The binder covers a surface of YtrE, an ABC transporter ATP-binding protein from unclassified Bacillota, where helices and loops present nonpolar side chains among charged ones. All structures and outcomes here come from computation, and experiments might show something different.

Target sequence: MPLIEARGLTREYSHGRMTVPALRGVDLDVEAGEFTAIAGPSGSGKTTLLNLIGCLDRPTRGRLVIDSDDVAGYKPSELAGLRREKIGFVFQTYNLVPVLTAYENVELPLVLLGGKTRGEIKDRVMSMLSEVGLAGLESRRPMDLSGGQQQRVAIARALIKQPRLVLADEPTANLDSENSQAILALMKTMNETRGATFLFSSHDPLVIGYARRLVQMRDGNIVLDERR

Starting binder, an 86-residue minibinder: RRRFSPFELFFLDDEEIEALLQYFVRRGLISEEVAKALLRRLRQAIEGGRKLTRKEIEDIFSRVVPDSDKAERVAELFADAARAVR

Here is the predicted structure of the unmutated complex.
């Protein structure tokens, strides 16, 4: 049974008198454990697709099933609960909280989940920061970290709650080539060792080359779906 | 083409708001009394599944936190934290 099942997935936005068809009926299955790139030009619908799969928006029409939950009709609170428990996000611009340390940024998802002691949170956060290559940097704030280090904090934050799914929107676009390769290798290692499913958007052929599956979008449609 | 980025909007449910405000109390950033007042107003603001803007967050905090400079700082932290953990 696929982790993600999308059928006729449609998203239309109203902007004044205009209707903008961002997705025009997308069919897509994603299996647990995938490491999949979603590619396409600006305006192709890839960000819209990631937002729907991430439960940050609701489809206009169609069916969307995530981890056996049919979420198309979910209330906002139900979507928030699913995100909190099952979905991690990695952003191009990191979106770290500037006044918090690396440790504090990574602990936040566990704070929001609740139900863990401070000792349990500390053990998990310290272990995760070591695993992403940030041992000894736990008390640094984002301004004292390189872009690659900030993205490692963001990856740790996305994974700390043990999500089923990690969504990454242009995760290496702000990094130089060496740091990009290191971040992609880290994400792939986490996919393999933790079993989290990764969907990431990119336009960079080198980034896309790391994926085991390429889903190419154009004008709100999937135009290529290729396993490698 | 029009692009919408709901990553820019704050997706807060009742449990997330409470957990985040208690995190701020634990860190000494706000009092329990202020946290209770913020919780009531934020719950009201998200009724019906409403997403919050940064300005709405700022307005709520400015009405509850007496020191305007502190209100601004804590509202910014709240908005940044909410954006970070969605």
């Amino acid at each position: 049974m696929p982790l993600i099942e999308a059928r006729g997935l449609t998203r239309e936005y109203s902007h004044g008198r205009m209707t903008v068809p961002a997705l025009r009926g997308v069919d897509l299955d994603v299996e647990a454990g995938e490491f999949t790139a979603i590619a396409g030009p600006s305006g192709s619908g890839k960000t819209t697709l990631l937002n729907l799969i991430g439960c940050l928006d609701r489809p206009t029409r169609g069916r969307l099933v995530i981890d056996s939950d049919d979420v198309a009709g979910y209330k906002p609170s139900e979507l928030a609960g699913l995100r909190r428990e099952k979905i991690g996000f990695v952003f191009q611009t990191y979106n770290l909280v500037p006044v918090l340390t690396a440790y504090e940024n990574v602990e936040l998802p566990l704070v929001l989940l609740g139900g863990k002691t401070r000792g349990e949170i500390k053990d998990r956060v310290m272990s995760m920061l070591s695993e992403v290559g940030l041992a000894g940097l736990e008390s640094r704030r984002p301004m004292d970290l390189s872009g690659g280090q900030q993205q490692r904090v963001a990856i740790a934050r996305a994974l700390i709650k043990q999500p089923r799914l990690v969504l990454a929107d242009e995760p290496t676009a702000n990094l130089d080539s060496e740091n990009s390769q290191a971040i992609l290798a880290l994400m792939k290692t986490m996919n393999e060792t933790r079993g989290a499913t990764f969907l990431f958007s990119s336009h960079d052929p080198l980034v896309i080359g790391y994926a085991r599956r390429l889903v190419q979008m154009r004008d709100g449609n999937i135009v290529l779906d290729e396993r490698r | 083409r029009r692009r919408f980025s709901p990553f820019e909007l704050f997706f807060l449910d009742d449990e997330e708001i409470e957990a985040l405000l208690q995190y701020f109390v634990r860190r000494g950033l706000i009092s329990e009394e202020v946290a209770k007042a913020l919780l009531r107003r934020l719950r009201q603001a998200i009724e019906g599944g409403r997403k919050l803007t940064r300005k709405e967050i700022e307005d709520i905090f400015s009405r509850v936190v007496p020191d305007s400079d502190k209100a601004e700082r804590v509202a910014e932290l709240f908005a940044d934290a909410a954006r970070a953990v969605r």

The binder's first helix meets the target from Arg84 to Leu112, while its fourth helix and tail reach target Val97, Leu100, Leu108 and Phe91. Each candidate carries one binder edit and is compared with the parent, the best design so far.

The first candidate is R3M. Binder Arg3, in the N-terminal loop, only grazes target Thr47. Predicted binding is about the same, so the parent stays. Methionine rests against target Leu50 and Asp169, but these contacts bring no evident benefit.

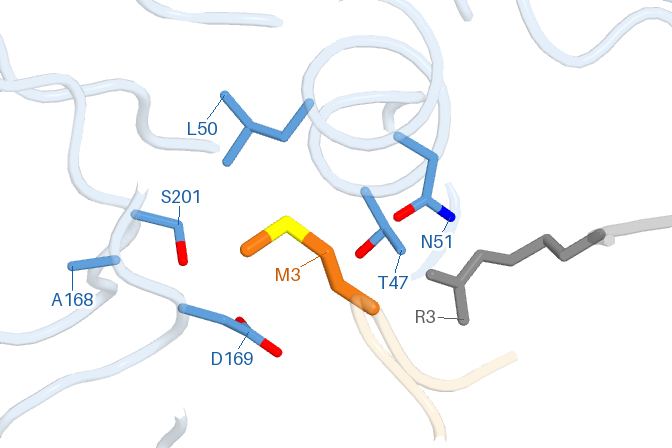
R3M, overlaid on the parent near target Thr47, Leu50 and Asp169, with the old side chain gray, the new one orange and target residues blue. These views use one predicted model apiece and draw its polar contacts as dashes; some don't hold up in repeat predictions, and the text doesn't count them.

R3T puts a short, polar side chain in place of the same arginine beside target Thr47. The score does not separate candidate and parent. Threonine brushes target His15, and binder Arg86 loses contact with target Phe91. Such different neighbors for position 3 suggest a mobile loop.

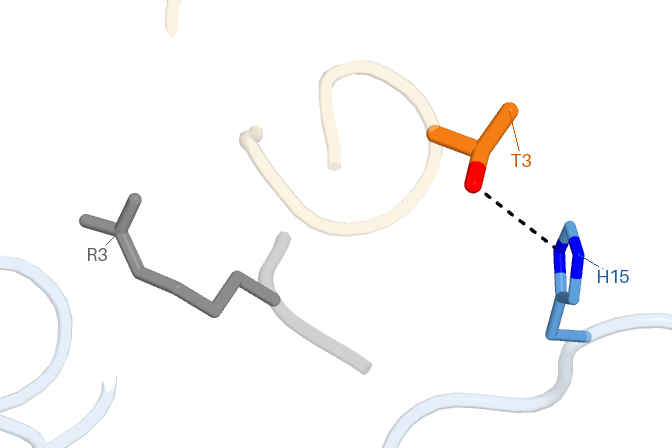
R3T overlaid on the parent, with target His15.

Next door, F4M replaces a binder phenylalanine that lightly touches target Asn51. Predicted affinity is essentially unchanged. Methionine finds no lasting partner, binder Arg86 again leaves target Phe91, and binder Arg27 approaches the like-charged target Arg141. The ring probably contributes little in this parent.

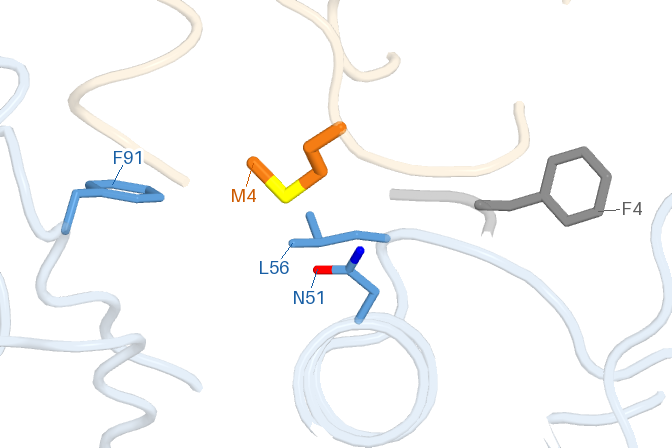
F4M overlaid on the parent, with target Asn51, Leu56 and Phe91.

A81S adds a hydroxyl in the binder's fourth helix, where Ala81 just reaches target Val97 and Leu108. The predicted effect is neutral, and the edit is dropped. Serine skims those two and target Leu100, while binder Arg83 gains contact with target Asn95. Serine is probably too small and polar to profit from these nonpolar neighbors.

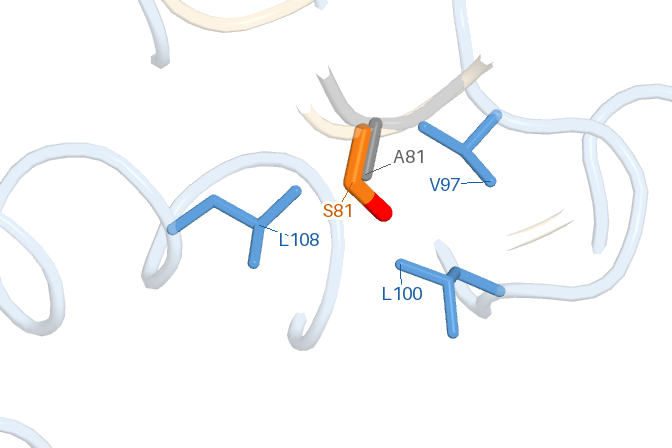
A81S beside target Val97, Leu100 and Leu108.

R86P changes the binder's last residue, an arginine lying against target Leu56 and Phe91. Predicted binding is stronger, and this candidate becomes the parent. Proline keeps both contacts and adds target Phe89. A compact, uncharged ring plausibly suits this nonpolar patch better than a long cation does.

The binder's other end also gains contacts, which may contribute: Arg3 hydrogen bonds to target Gln92, and Phe4 meets target Phe89 and Leu167.

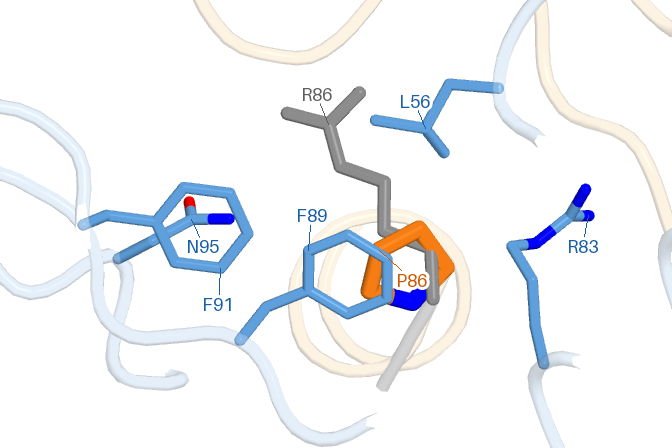
R86P with target Leu56, Phe89 and Phe91.

R3Q is made on this Pro86 parent, where binder Arg3 has a backbone hydrogen bond to target Asn51, the bond to Gln92 and a salt bridge with Asp169. Predicted affinity holds roughly level, and the edit is not kept. Glutamine only brushes target Asn51 and Phe91, so the arginine's polar links seem to be worth little, perhaps because water competes for them.

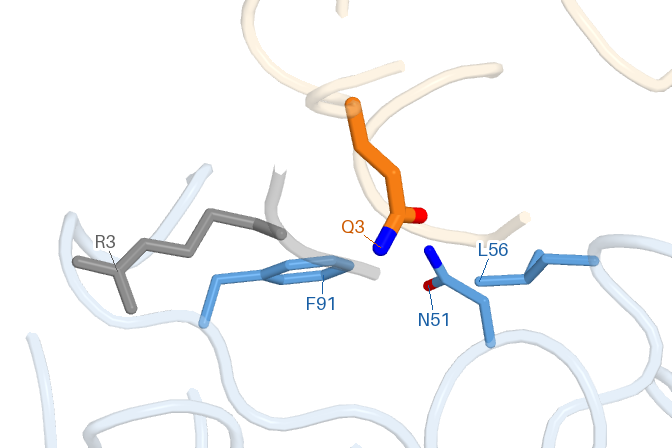
R3Q overlaid on the parent, with target Asn51, Leu56 and Phe91.

A81N introduces an amide where binder Ala81 grazes target Val97 and Leu108. This candidate is far inferior by the score and is discarded. No reliable binding arrangement emerges, so its contacts cannot be interpreted. One possible reason is that an amide shielded from water needs hydrogen-bond partners, which valine and leucine side chains cannot supply.

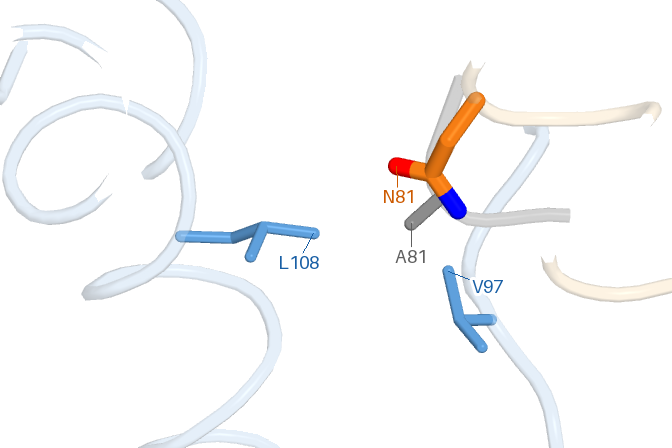
A81N with target Val97 and Leu108.

A81S returns, now alongside Pro86, again replacing the alanine near target Val97 and Leu108. Predicted binding is much weaker, and the parent stands. The binder shifts, leaving serine without a stable contact. Binder Phe4 and Pro6 engage target Asn95, and Glu8 bonds to target Arg83, but the links from binder Arg3, Phe4 and Glu15 to target Gln92, Leu167 and Arg84, respectively, disappear.

A hydroxyl may be unwelcome here, although the contacts do not explain why the starting design tolerates it. The same edit can fare differently in different parents.

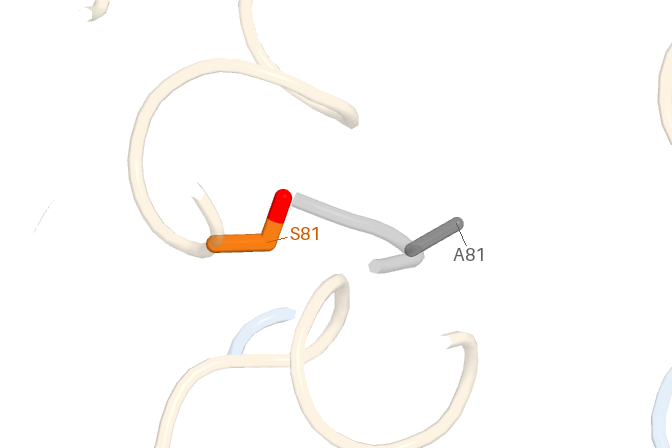
A81S overlaid on the parent, with no target residue close enough to draw.

V85F enlarges a residue in the binder's tail, where Val85 nestles against target Leu108, Pro109 and Leu112. The predicted effect is negative, so valine stays. Phenylalanine retains all three contacts and also reaches target Arg157. Its broad, rigid ring may fit the space awkwardly, and an extra contact need not be a useful one.

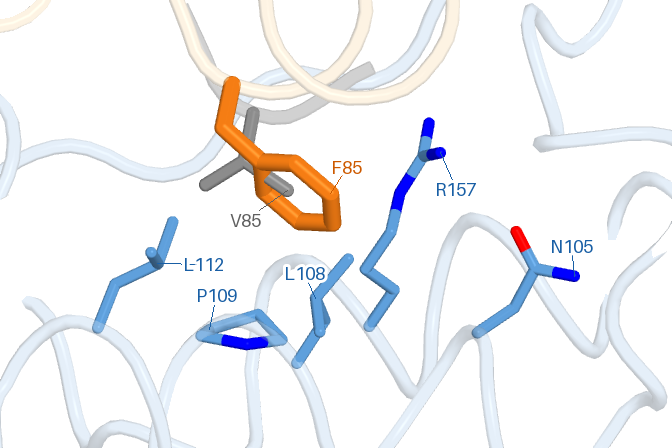
V85F among target Leu108, Pro109, Leu112 and Arg157.

With R3H, an imidazole replaces the binder arginine linked to target Asn51, Gln92 and Asp169. By the score, the candidate is on a par with the parent. Histidine preserves only the backbone hydrogen bond to Asn51, again suggesting that the salt bridge is dispensable.

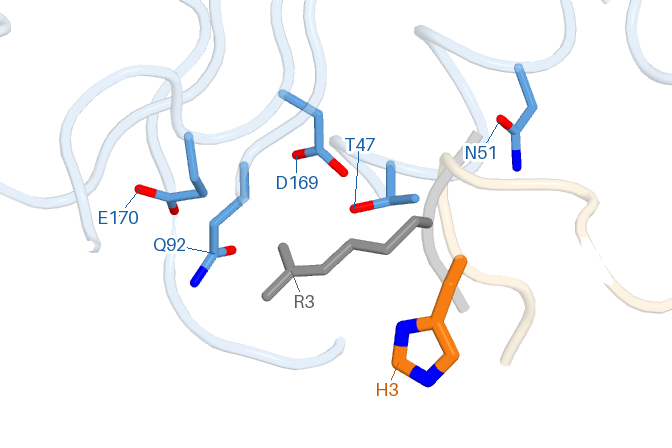
R3H near target Asn51, Gln92 and Asp169.

V85M offers a longer, flexible side chain in place of the binder valine touching target Leu108, Pro109 and Leu112. Predicted affinity hardly moves, and valine is retained. Methionine contacts the same trio. Elsewhere, binder Glu16 gains target Leu112, and binder Arg3 loses its bond to target Gln92. Methionine can presumably bend into a space that accommodates phenylalanine poorly.

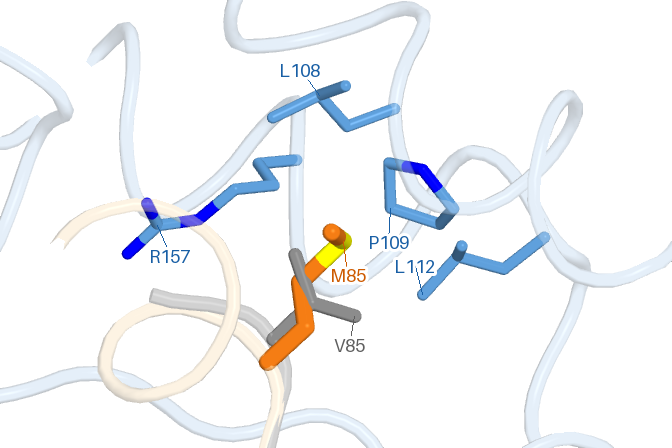
V85M among target Leu108, Pro109, Leu112 and Arg157.

F4L removes a binder ring that, in this parent, contacts target Leu50, Leu56, Phe89, Phe91, Leu167 and Asp169. Predicted binding is comparable, and the parent is unchanged. Leucine lies against target Leu50, Asn51 and Leu56 and makes a backbone hydrogen bond to Asp169. Binder Phe7 picks up target Phe91, while binder Arg83 leaves target Asn95. The loop may simply rearrange to compensate.

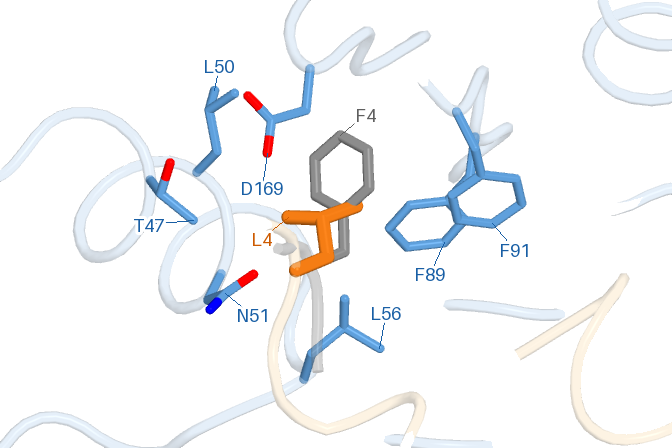
F4L with target Leu50, Asn51, Leu56, Phe89, Phe91 and Asp169.

A81I places a branched hydrocarbon where binder Ala81 makes its slight contact with target Val97 and Leu108. Predicted affinity is higher, and the new parent carries both Ile81 and Pro86. Isoleucine sits firmly against target Val97, Leu100 and Leu108. It likely fills space that alanine leaves open, without the cost of burying a polar group as serine or asparagine would.

Elsewhere, binder Phe11 gains a backbone hydrogen bond to target Arg83 and binder Asp13 meets target Ser77, while binder Arg3 gives up target Gln92.

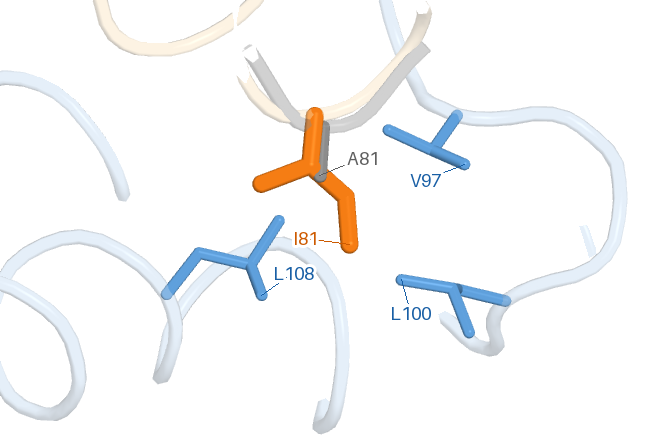
A81I with target Val97, Leu100 and Leu108.

L29W alters a binder loop leucine that has no consistent contact with the target. The predicted effect is negligible, so leucine remains. Tryptophan reaches target Leu100, but binder Leu77 and Ile81 already contact that residue, perhaps leaving little to gain.

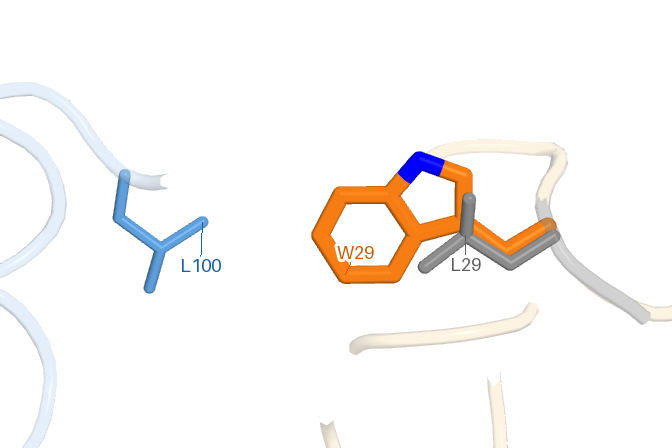
L29W beside target Leu100.

S5F puts an aromatic ring in the binder's N-terminal loop, where Ser5 skims target Asn51. The candidate ranks alongside the parent by the score and is not adopted. Phenylalanine settles against target Leu56 and Phe91, a chemically sensible pairing whose benefit may be offset by the cost of ordering the loop.

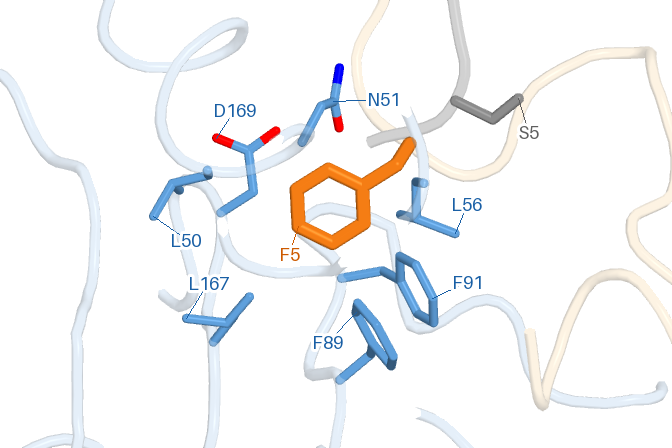
S5F near target Leu56, Phe89 and Phe91.

R3Y replaces binder Arg3, which in this parent only brushes target Thr47 and Thr93. Predicted binding is neither stronger nor weaker, so arginine stays. Tyrosine makes glancing contacts with target Thr47, Asn51, Gln92 and Asp169. Like the other side chains tried here, it appears to find no site that rewards its chemistry.

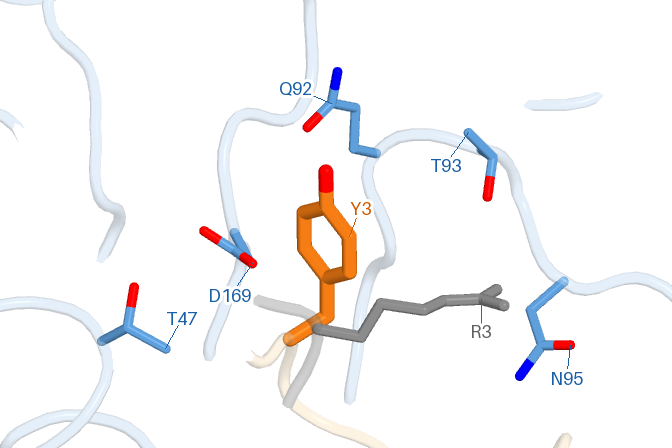
R3Y overlaid on the parent, with target Thr47, Gln92, Thr93 and Asp169.

The best design overall combines R86P and A81I. It is far superior to the start by the score, and its interface is predicted with confidence.

Final binder: RRRFSPFELFFLDDEEIEALLQYFVRRGLISEEVAKALLRRLRQAIEGGRKLTRKEIEDIFSRVVPDSDKAERVAELFADIARAVP

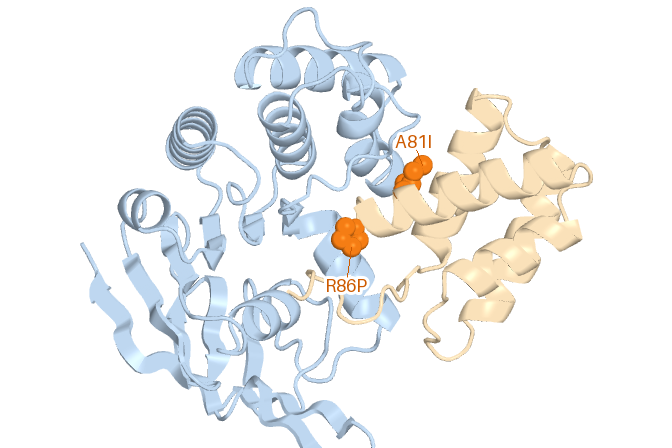
The final complex, with the target pale blue, the binder pale orange and the side chains changed from the start as orange spheres.

For this target, the predictions favor well-fitted nonpolar side chains near the binder's C terminus. Position 81 does best with isoleucine against target Val97, Leu100 and Leu108. Position 85 suits valine or methionine against target Leu108, Pro109 and Leu112. At position 86, proline is preferred to arginine against target Leu56, Phe89 and Phe91.

The rest of the modelled interface is untested by edits. Binder Asp13, Glu15 and Glu16 supply negative charge around target Arg84, and binder Arg27 pairs with target Glu104. Binder Ala19 and Leu20 cover target Leu112, while binder Tyr23 hydrogen bonds to target Glu107 and lies along Leu108 and Val111.

The predictions argue against polar side chains at binder position 81, especially alongside Pro86, and against phenylalanine at 85. They show no gain from the edits at binder positions 3, 4, 5 and 29, even when new contacts appear.